The target is glutamate 5-kinase from Cupriavidus.

Target sequence: MSTFYEEMAALAQELLAEFGKPLTLRRVVTGDYDPDSGTVPEAPVEYPGTGALFDYESVGSGQTWIPSTLIEVGDKQCLLSPTGMPLPATGDKLVDGADVWQVQNVKAVNPAGTPVLYELQLRR

Starting binder sequence: MTEAEYERRMEALMAEIQKELAAHRARFKGHPKVGKAEYKALGSGFFRRSLMRMINLYDEYVASQ

Predicted starting complex, target first:
Amino acid sequence: MSTFYEEMAALAQELLAEFGKPLTLRRVVTGDYDPDSGTVPEAPVEYPGTGALFDYESVGSGQTWIPSTLIEVGDKQCLLSPTGMPLPATGDKLVDGADVWQVQNVKAVNPAGTPVLYELQLRR
Amino acid sequence: MTEAEYERRMEALMAEIQKELAAHRARFKGHPKVGKAEYKALGSGFFRRSLMRMINLYDEYVASQ
């Protein structure tokens, strides 16, 4: 038996599966100091997923969703499936084919701990 | 907004979205993956609007708490 928020999540996932596209979250993981090389190694970790990108200007979305973060010309909204995806953070990158976007802000839609959707503000 | 009001409004919204999704699918008669880009493009406005309506209603509820 599904809970109310599980039904909300299921509908969001149904829409993303039907209308979304492949998107990849890229995160740099730093390793321990390497005394042999004298450096701290860094390597990207990638999380393939599903979502969609939209122009804020193209759909009349002038409402900011995070009061502390302003939308700038060229920014993209990303609606991203949480399935198999860690919570994105500023400093992560969002890869859409050949395009690489900087994650500027993240909002998790997770009522009562049920992950429904991640909403990202992306900037070049 | 109370939790009961939020749940009533979200249930109604989800039902409306499901009805619109069913209508979109029916227009393309269970549209297969053939022509996927065109199918997605024709539904793009509905798709974004539907997700944003759910997000905005949830945000309204949270802000009222």
């Amino acid at each position: 038996m599904s809970t109310f928020y599980e039904e909300m999540a299921a509908l969001a996932q149904e829409l993303l599966a039907e209308f979304g596209k492949p998107l990849t979250l890229r995160r740099v993981v730093t390793g321990d100091y390497d005394p042999d090389s004298g450096t701290v190694p860094e390597a990207p970790v990638e999380y393939p997923g599903t979502g969609a990108l939209f122009d804020y200007e193209s759909v009349g979305s002038g409402q900011t969703w995070i009061p502390s973060t302003l939308i700038e010309v060229g920014d993209k909204q990303c609606l991203l499936s949480p399935t198999g995806m860690p919570l994105p953070a500023t400093g992560d990158k969002l890869v859409d084919g050949a395009d690489v976007w900087q994650v500027q802000n993240v909002k998790a839609v997770n009522p009562a701990g049920t992950p429904v959707l991640y909403e990202l503000q992306l900037r070049r | 907004m109370t939790e009961a009001e939020y749940e009533r409004r979200m249930e109604a919204l989800m039902a409306e979205i499901q009805k619109e999704l069913a209508a979109h699918r029916a227009r393309f008669k269970g549209h297969p993956k053939v022509g996927k880009a065109e199918y997605k493009a024709l539904g793009s406005g509905f798709f974004r609007r539907s997700l944003m309506r759910m997000i905005n209603l949830y945000d309204e509820y949270v802000a009222s708490q």

All structures and binding effects here are computed predictions, not experimental measurements.

## Trial 1

What happens when the binder has arginine in place of Gln18 and methionine in place of Phe47?

Prediction: It binds more tightly than the starting design and becomes the parent sequence. In the first helix, Arg18 keeps contact with the target's Leu11 and adds a salt bridge to its Glu14. In the second, Met47 retains the target's Leu15, Leu16 and Phe19, with less contact at Ala52 and Phe54. Either charge pairing or a more flexible hydrophobic side chain could explain the gain.

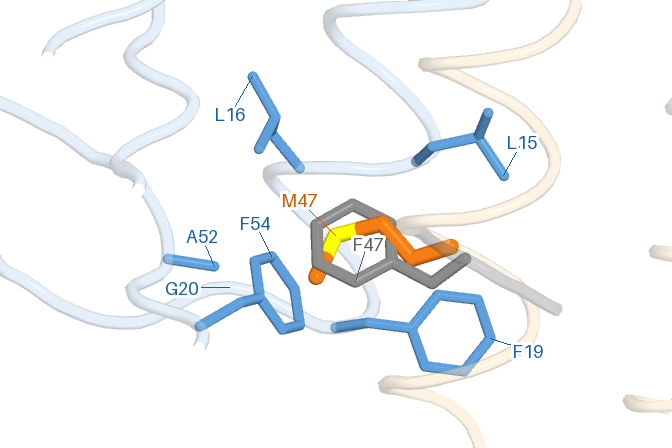
Methionine (orange) in place of Phe47 (gray), with target residues Leu15, Leu16, Phe19 and Phe54 in blue. Each close-up shows one of several predicted models, with close polar atoms joined by dashes; a bond that most other predictions lack is treated as absent in the text.

## Trial 2

What about phenylalanine in place of the binder's Ile17 and tyrosine in place of Arg18?

Prediction: Binding is much weaker, so the parent sequence stays. Phe17 meets the target's Leu11 and Leu15 as isoleucine did, but Tyr18 loses the salt bridge and finds no stable partner. The binder shifts, and its Tyr6 and Glu7 leave the target's Phe4. Two neighboring rings may be too bulky here.

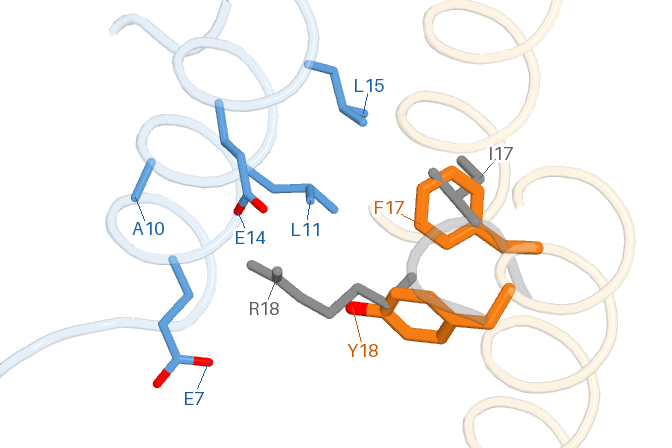
Phenylalanine and tyrosine in place of Ile17 and Arg18, near target Leu11, Glu14 and Leu15.

## Trial 3

How does the binder fare with phenylalanine in place of Tyr6 and alanine in place of Glu11?

Prediction: It binds better, and both changes enter the parent sequence. Position 6 moves from the target's Phe4 and Tyr5 to its Met8, while Ala11 keeps contact with Phe4. The binder's Glu3 gains a hydrogen bond to the target's Tyr5. Removing a hydroxyl and a charge plausibly suits this hydrophobic patch, though their effects cannot be separated.

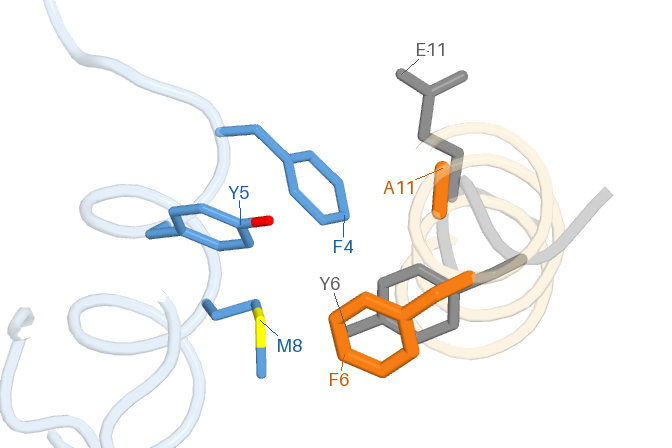
Phenylalanine and alanine in place of Tyr6 and Glu11, near target Phe4, Tyr5 and Met8.

## Trial 4

What follows from threonine in place of the binder's Leu21 and glycine in place of Tyr39?

Prediction: The design binds more weakly and is set aside. Leu21 lay against the target's Glu14, Leu15 and Phe19, whereas threonine only grazes the surface. Glycine loses Tyr39's hydrogen bond to the target's Glu18 and its contact with Phe19. Together, the smaller residues probably leave this end of the target helix poorly covered.

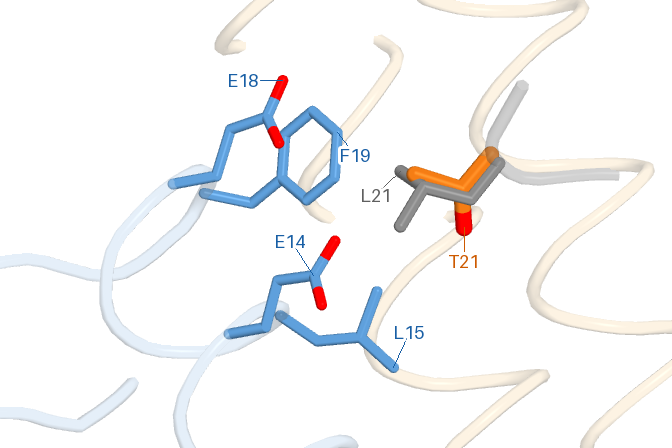
Threonine in place of Leu21, near target Glu14, Leu15, Glu18 and Phe19.

## Trial 5

What if the binder has serine in place of Met47 and tryptophan in place of Tyr58?

Prediction: Binding is about the same, and the parent sequence stands. Of methionine's partners on the target, Ser47 keeps only Phe19. Trp58 lies along the target's Val109, Asn110 and Pro111, trading a hydrogen bond to Asn110 for one to the Ala108 backbone. The changes may offset each other, or both may matter little.

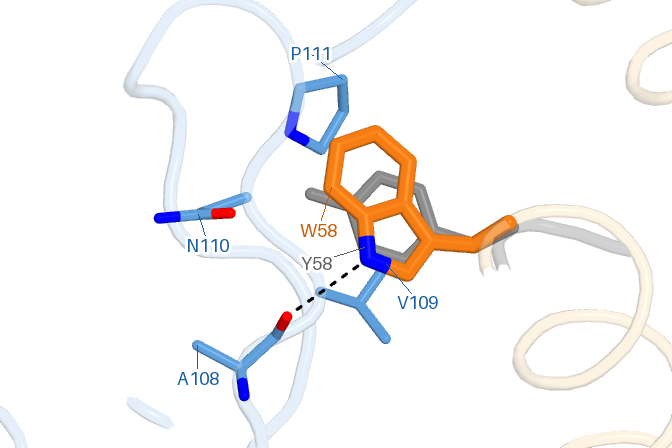
Tryptophan in place of Tyr58, near target Ala108, Val109, Asn110 and Pro111.

## Trial 6

What do leucine in place of Met47 and glutamine in place of Arg48 do to the binder?

Prediction: They leave binding much as it was and are not kept. Leu47 reaches the same hydrophobic target residues as methionine. Gln48, like arginine, touches the target's Phe54 and hydrogen-bonds to its Gln77, suggesting that this position needs no charge.

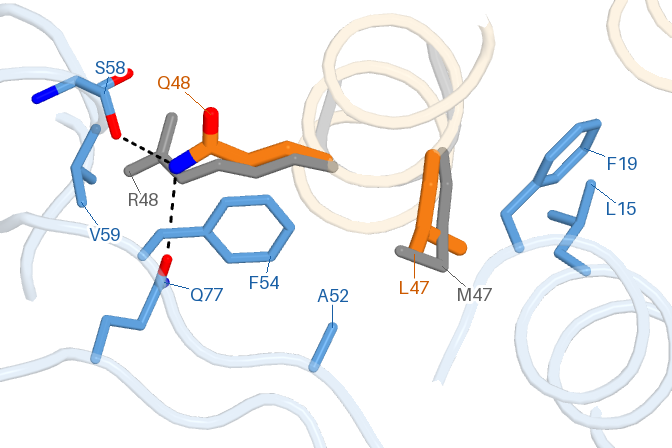
Leucine and glutamine in place of Met47 and Arg48, near target Leu15, Phe19, Phe54 and Gln77.

## Trial 7

What about isoleucine in place of the binder's Glu7 and leucine in place of Arg48?

Prediction: The design is level with the parent sequence, which remains. Ile7 rests against the target's Phe4 and Tyr5, without glutamate's hydrogen bond to Tyr5. Leu48 keeps the target's Phe54 and reaches Val59, but cannot bond to Gln77. Nonpolar contact may compensate at both sites.

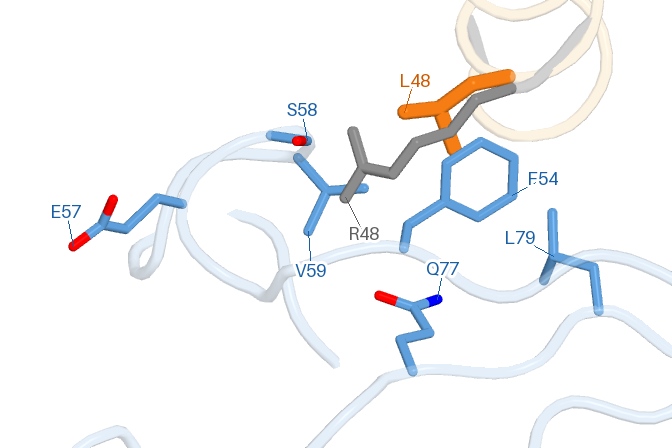
Leucine in place of Arg48, near target Phe54, Val59 and Gln77.

## Trial 8

How does the binder respond to valine in place of Gly43 and phenylalanine in place of Leu51?

Prediction: It binds worse, and both changes are dropped. Val43 presses against the target's Phe19, which glycine only brushed. Phe51 keeps leucine's target partners: Ala12, Leu15, Leu16, Leu79 and Leu117. However, the binder's His24 loses the target's Phe19, hinting that added bulk at one or both positions disturbs the fit.

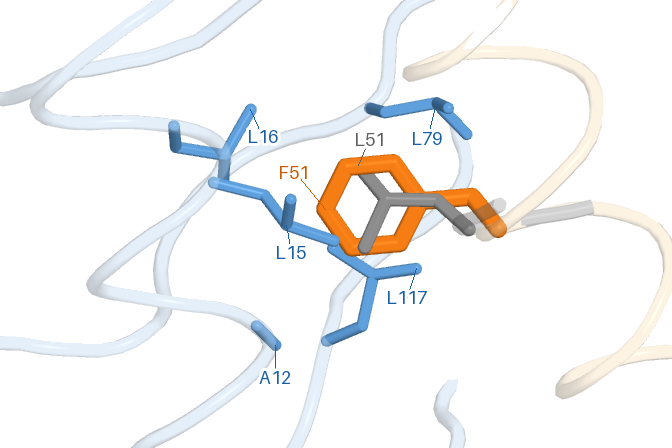
Phenylalanine in place of Leu51, among target Ala12, Leu15, Leu16, Leu79 and Leu117.

## Trial 9

What comes of valine in place of the binder's Glu7 and asparagine in place of Met14?

Prediction: Binding hardly changes, so the parent sequence is retained. Val7 contacts the target's Phe4 and Tyr5 but gives up the hydrogen bond. Met14 spanned the target's Phe4, Glu7, Met8 and Leu11, while asparagine reaches only Leu11. The contacts do not explain why this loss is tolerated.

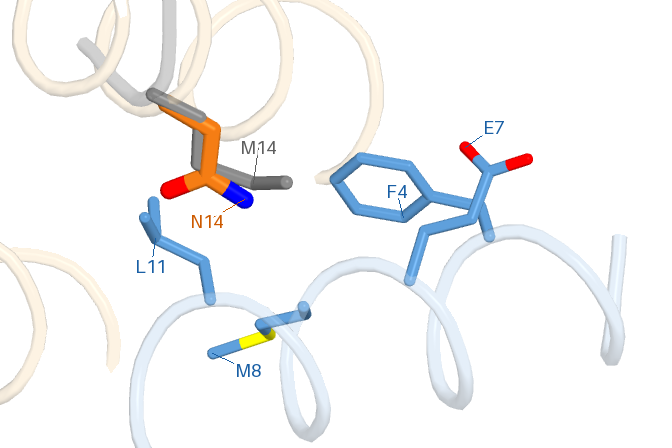
Asparagine in place of Met14, near target Phe4, Glu7, Met8 and Leu11.

## Trial 10

What if the binder carries glutamine in place of Arg18 and phenylalanine in place of Tyr58?

Prediction: It binds about as well, and neither change is adopted. Gln18 keeps the target's Leu11 without the salt bridge to Glu14. Phe58 loses the hydrogen bond to the target's Asn110 but still covers Val109 through Pro111. Neither polar link seems essential, which cautions against crediting arginine alone for trial 1.

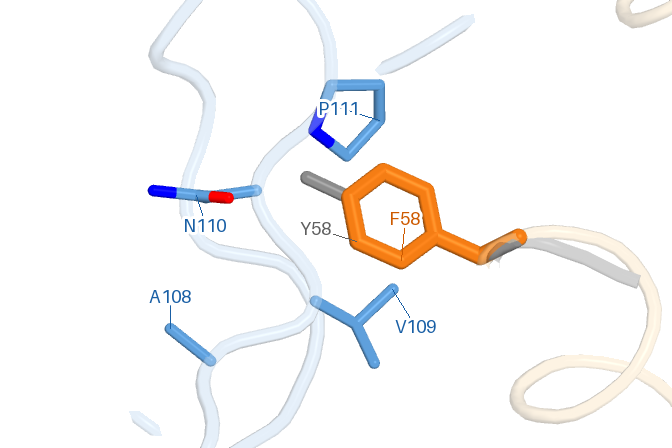
Phenylalanine in place of Tyr58, near target Val109, Asn110 and Pro111.

## Trial 11

What happens with proline in place of the binder's Arg25 and glutamate in place of Asp59?

Prediction: Binding weakens, and the parent sequence stays. Glu59 preserves the salt bridge to the target's Lys107, but Pro25 loses arginine's bridges to the target's Glu14 and Glu18. Proline also tends to disrupt helices, making it the likelier cause.

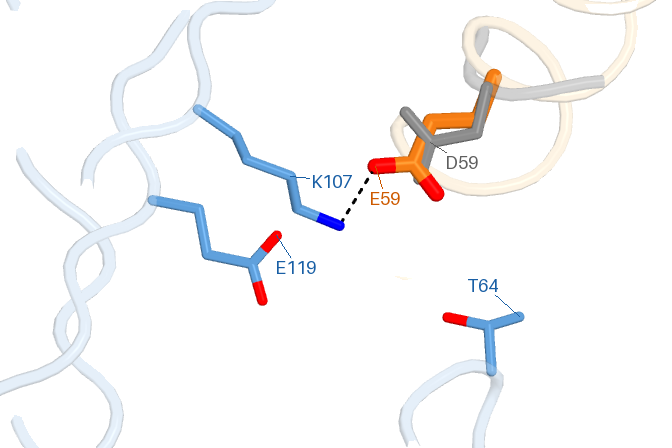
Glutamate in place of Asp59, near target Lys107 and Glu119.

## Trial 12

How about aspartate in place of the binder's Gly43 and alanine in place of Tyr58?

Prediction: This design binds worse and is discarded. Asp43 sets a charge against the target's hydrophobic Phe19, and Ala58 keeps only the target's Pro111, losing Val109 and the bond to Asn110. Either could be costly. As in trial 8, a side chain at position 43 accompanies weaker predicted binding, so space there may be limited.

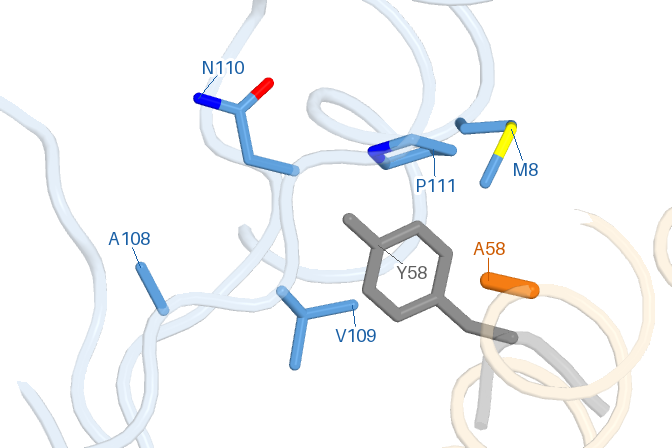
Alanine in place of Tyr58, near target Val109, Asn110 and Pro111.

## Trial 13

What do valine in place of Met47 and tyrosine in place of Met54 do to the binder?

Prediction: They make no clear difference and are not carried forward. The shorter Val47 retains the target's Leu15 and Phe19 but loses Leu16 and Phe54. Tyr54 trades the target's Leu11 for Val116 and, still touching Met8, hydrogen-bonds to its backbone. Gains and losses may balance.

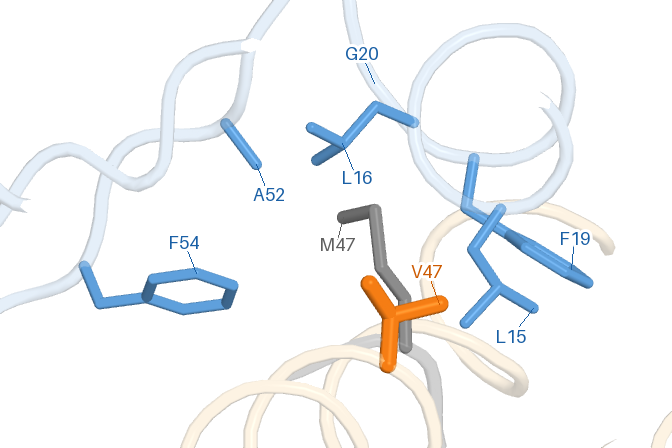
Valine in place of Met47, near target Leu15, Leu16, Phe19 and Phe54.

## Trial 14

What follows from glutamine in place of the binder's Arg18 and asparagine in place of Met47?

Prediction: Binding is similar, leaving the parent sequence unchanged. The bridge from position 18 to the target's Glu14 disappears, while the binder's Lys29 gains one to the target's Glu18. Asn47 touches only the target's Leu15 and Phe19. Position 47 appears tolerant even of small polar residues.

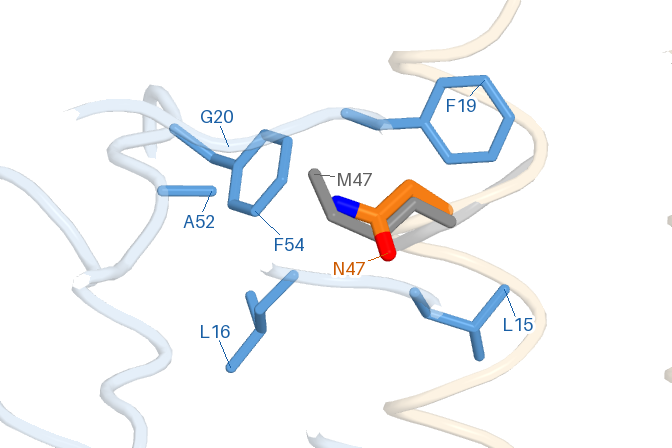
Asparagine in place of Met47, near target Leu15, Leu16, Phe19 and Phe54.

## Trial 15

What about asparagine in place of the binder's His31 and phenylalanine in place of Tyr58?

Prediction: The design matches the parent sequence without replacing it. Position 31 sits in a loop, where neither residue has lasting target contact. Phe58 again covers the target's Val109 through Pro111, suggesting that tyrosine's hydroxyl is dispensable.

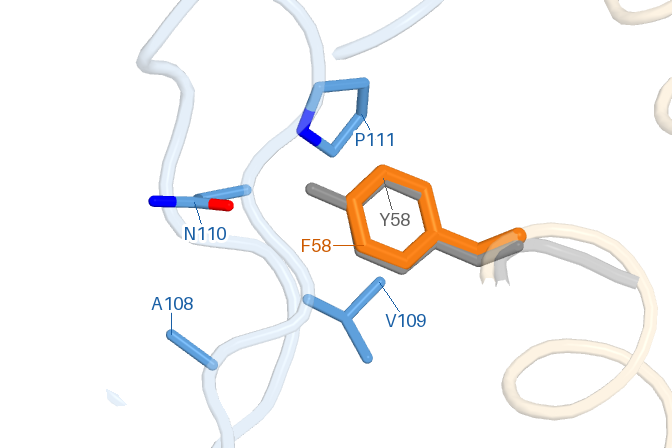
Phenylalanine in place of Tyr58, beside target Ala108 through Pro111.

## Trial 16

How does the binder fare with leucine in place of Lys40 and isoleucine in place of Phe46?

Prediction: It binds comparably, and neither change is kept. Leu40 still touches the target's Phe19 but loses lysine's hydrogen bonds to the backbone of Ala17, Glu18 and Gly20. Ile46 loses the ring's contacts with the target's Leu15 and Phe19. The contacts do not show why these losses cost so little.

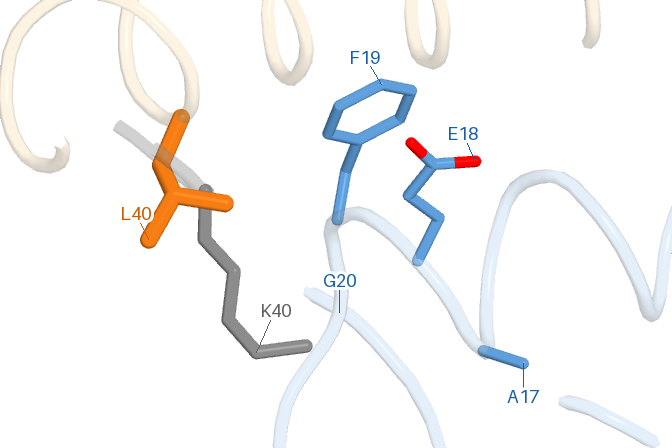
Leucine in place of Lys40, near target Ala17, Glu18, Phe19 and Gly20.

## Trial 17

What if the binder has methionine in place of Glu3 and methionine in place of Phe46?

Prediction: Binding is essentially unchanged, as is the parent sequence. Met3 only skims the target's Tyr5, to which glutamate hydrogen-bonded. Met46 keeps the target's Phe19 but not Leu15. Neither the bond nor the ring seems required.

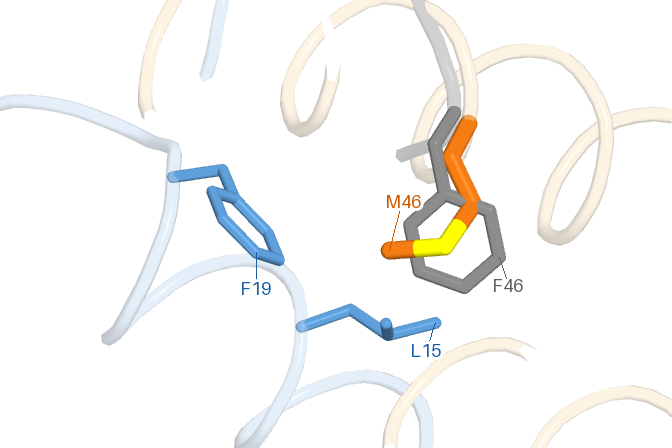
Methionine in place of Phe46, near target Leu15 and Phe19.

## Trial 18

What comes of leucine in place of the binder's Glu7 and valine in place of Lys40?

Prediction: There is little effect, and the parent sequence holds. Leu7 exchanges a hydrogen bond for nonpolar contact across the target's Met1, Phe4 and Tyr5. Val40 keeps the target's Phe19 without lysine's backbone bonds, which may add little because water can also satisfy that backbone.

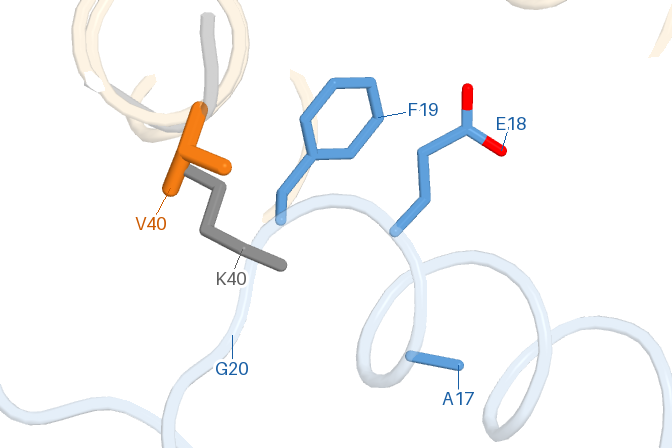
Valine in place of Lys40, near target Ala17, Glu18, Phe19 and Gly20.

## Trial 19

What happens with arginine in place of the binder's Leu21 and methionine in place of Arg48?

Prediction: The design binds about equally well and is not adopted. Arg21 gives up the target's Leu15 and Phe19 and takes over the Glu14 salt bridge from the binder's Arg18 and Arg25. Met48 keeps the target's Phe54 without bonding to Gln77. Since leucine is replaceable here, losing the binder's Tyr39 may have mattered more in trial 4.

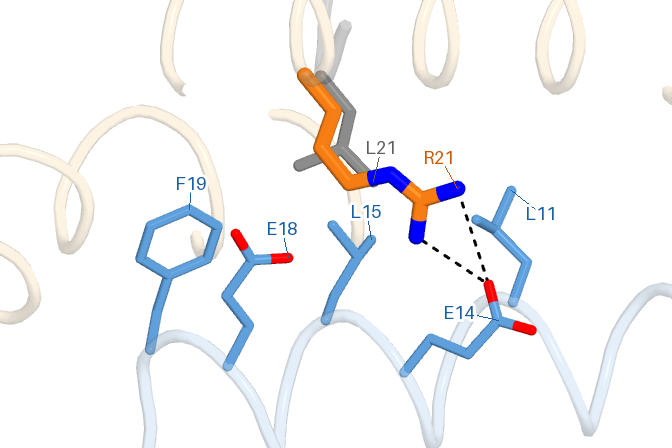
Arginine in place of Leu21, near target Glu14, Leu15 and Phe19.

## The resulting design

The best design comes from trial 3 and carries Phe6, Ala11, Arg18 and Met47. It is predicted to bind much more tightly than the starting design, with a confidently modelled interface.

Final binder sequence: MTEAEFERRMAALMAEIRKELAAHRARFKGHPKVGKAEYKALGSGFMRRSLMRMINLYDEYVASQ

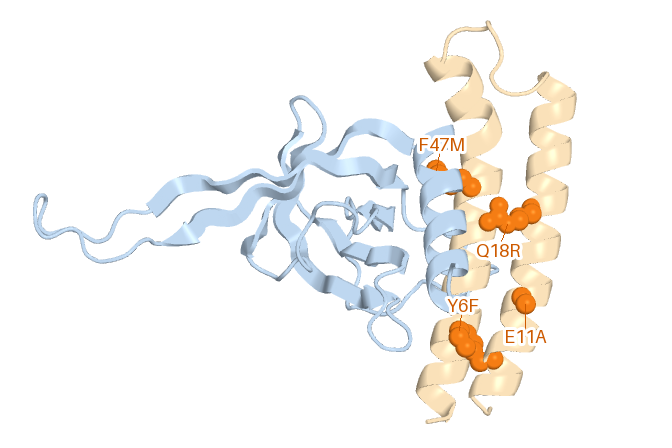
The final complex, with the target pale blue, the binder pale orange and side chains that differ from the start as orange spheres.

## What this target wants

The predictions favor hydrophobic cover along the target's helix from Phe4 to Phe19. On the binder, that means Phe6 and a small Ala11 at one end, Ile17 and Leu51 in the middle, and Tyr39 with a compact Gly43 at the other. They also favor positive charge, such as the binder's Arg25, facing the target's Glu14 and Glu18, and an aromatic ring at binder position 58 against the target's Val109 through Pro111. An acidic residue at binder position 59 pairs with the target's Lys107. Binder positions 7, 40, 46, 47 and 48 tolerate varied side chains.

The predictions disfavor paired rings at binder positions 17 and 18, shrinking 21 and 39 together, proline at 25, and added bulk at 43 or 51. Every change was tested with a partner, so preferences at single positions remain inferences.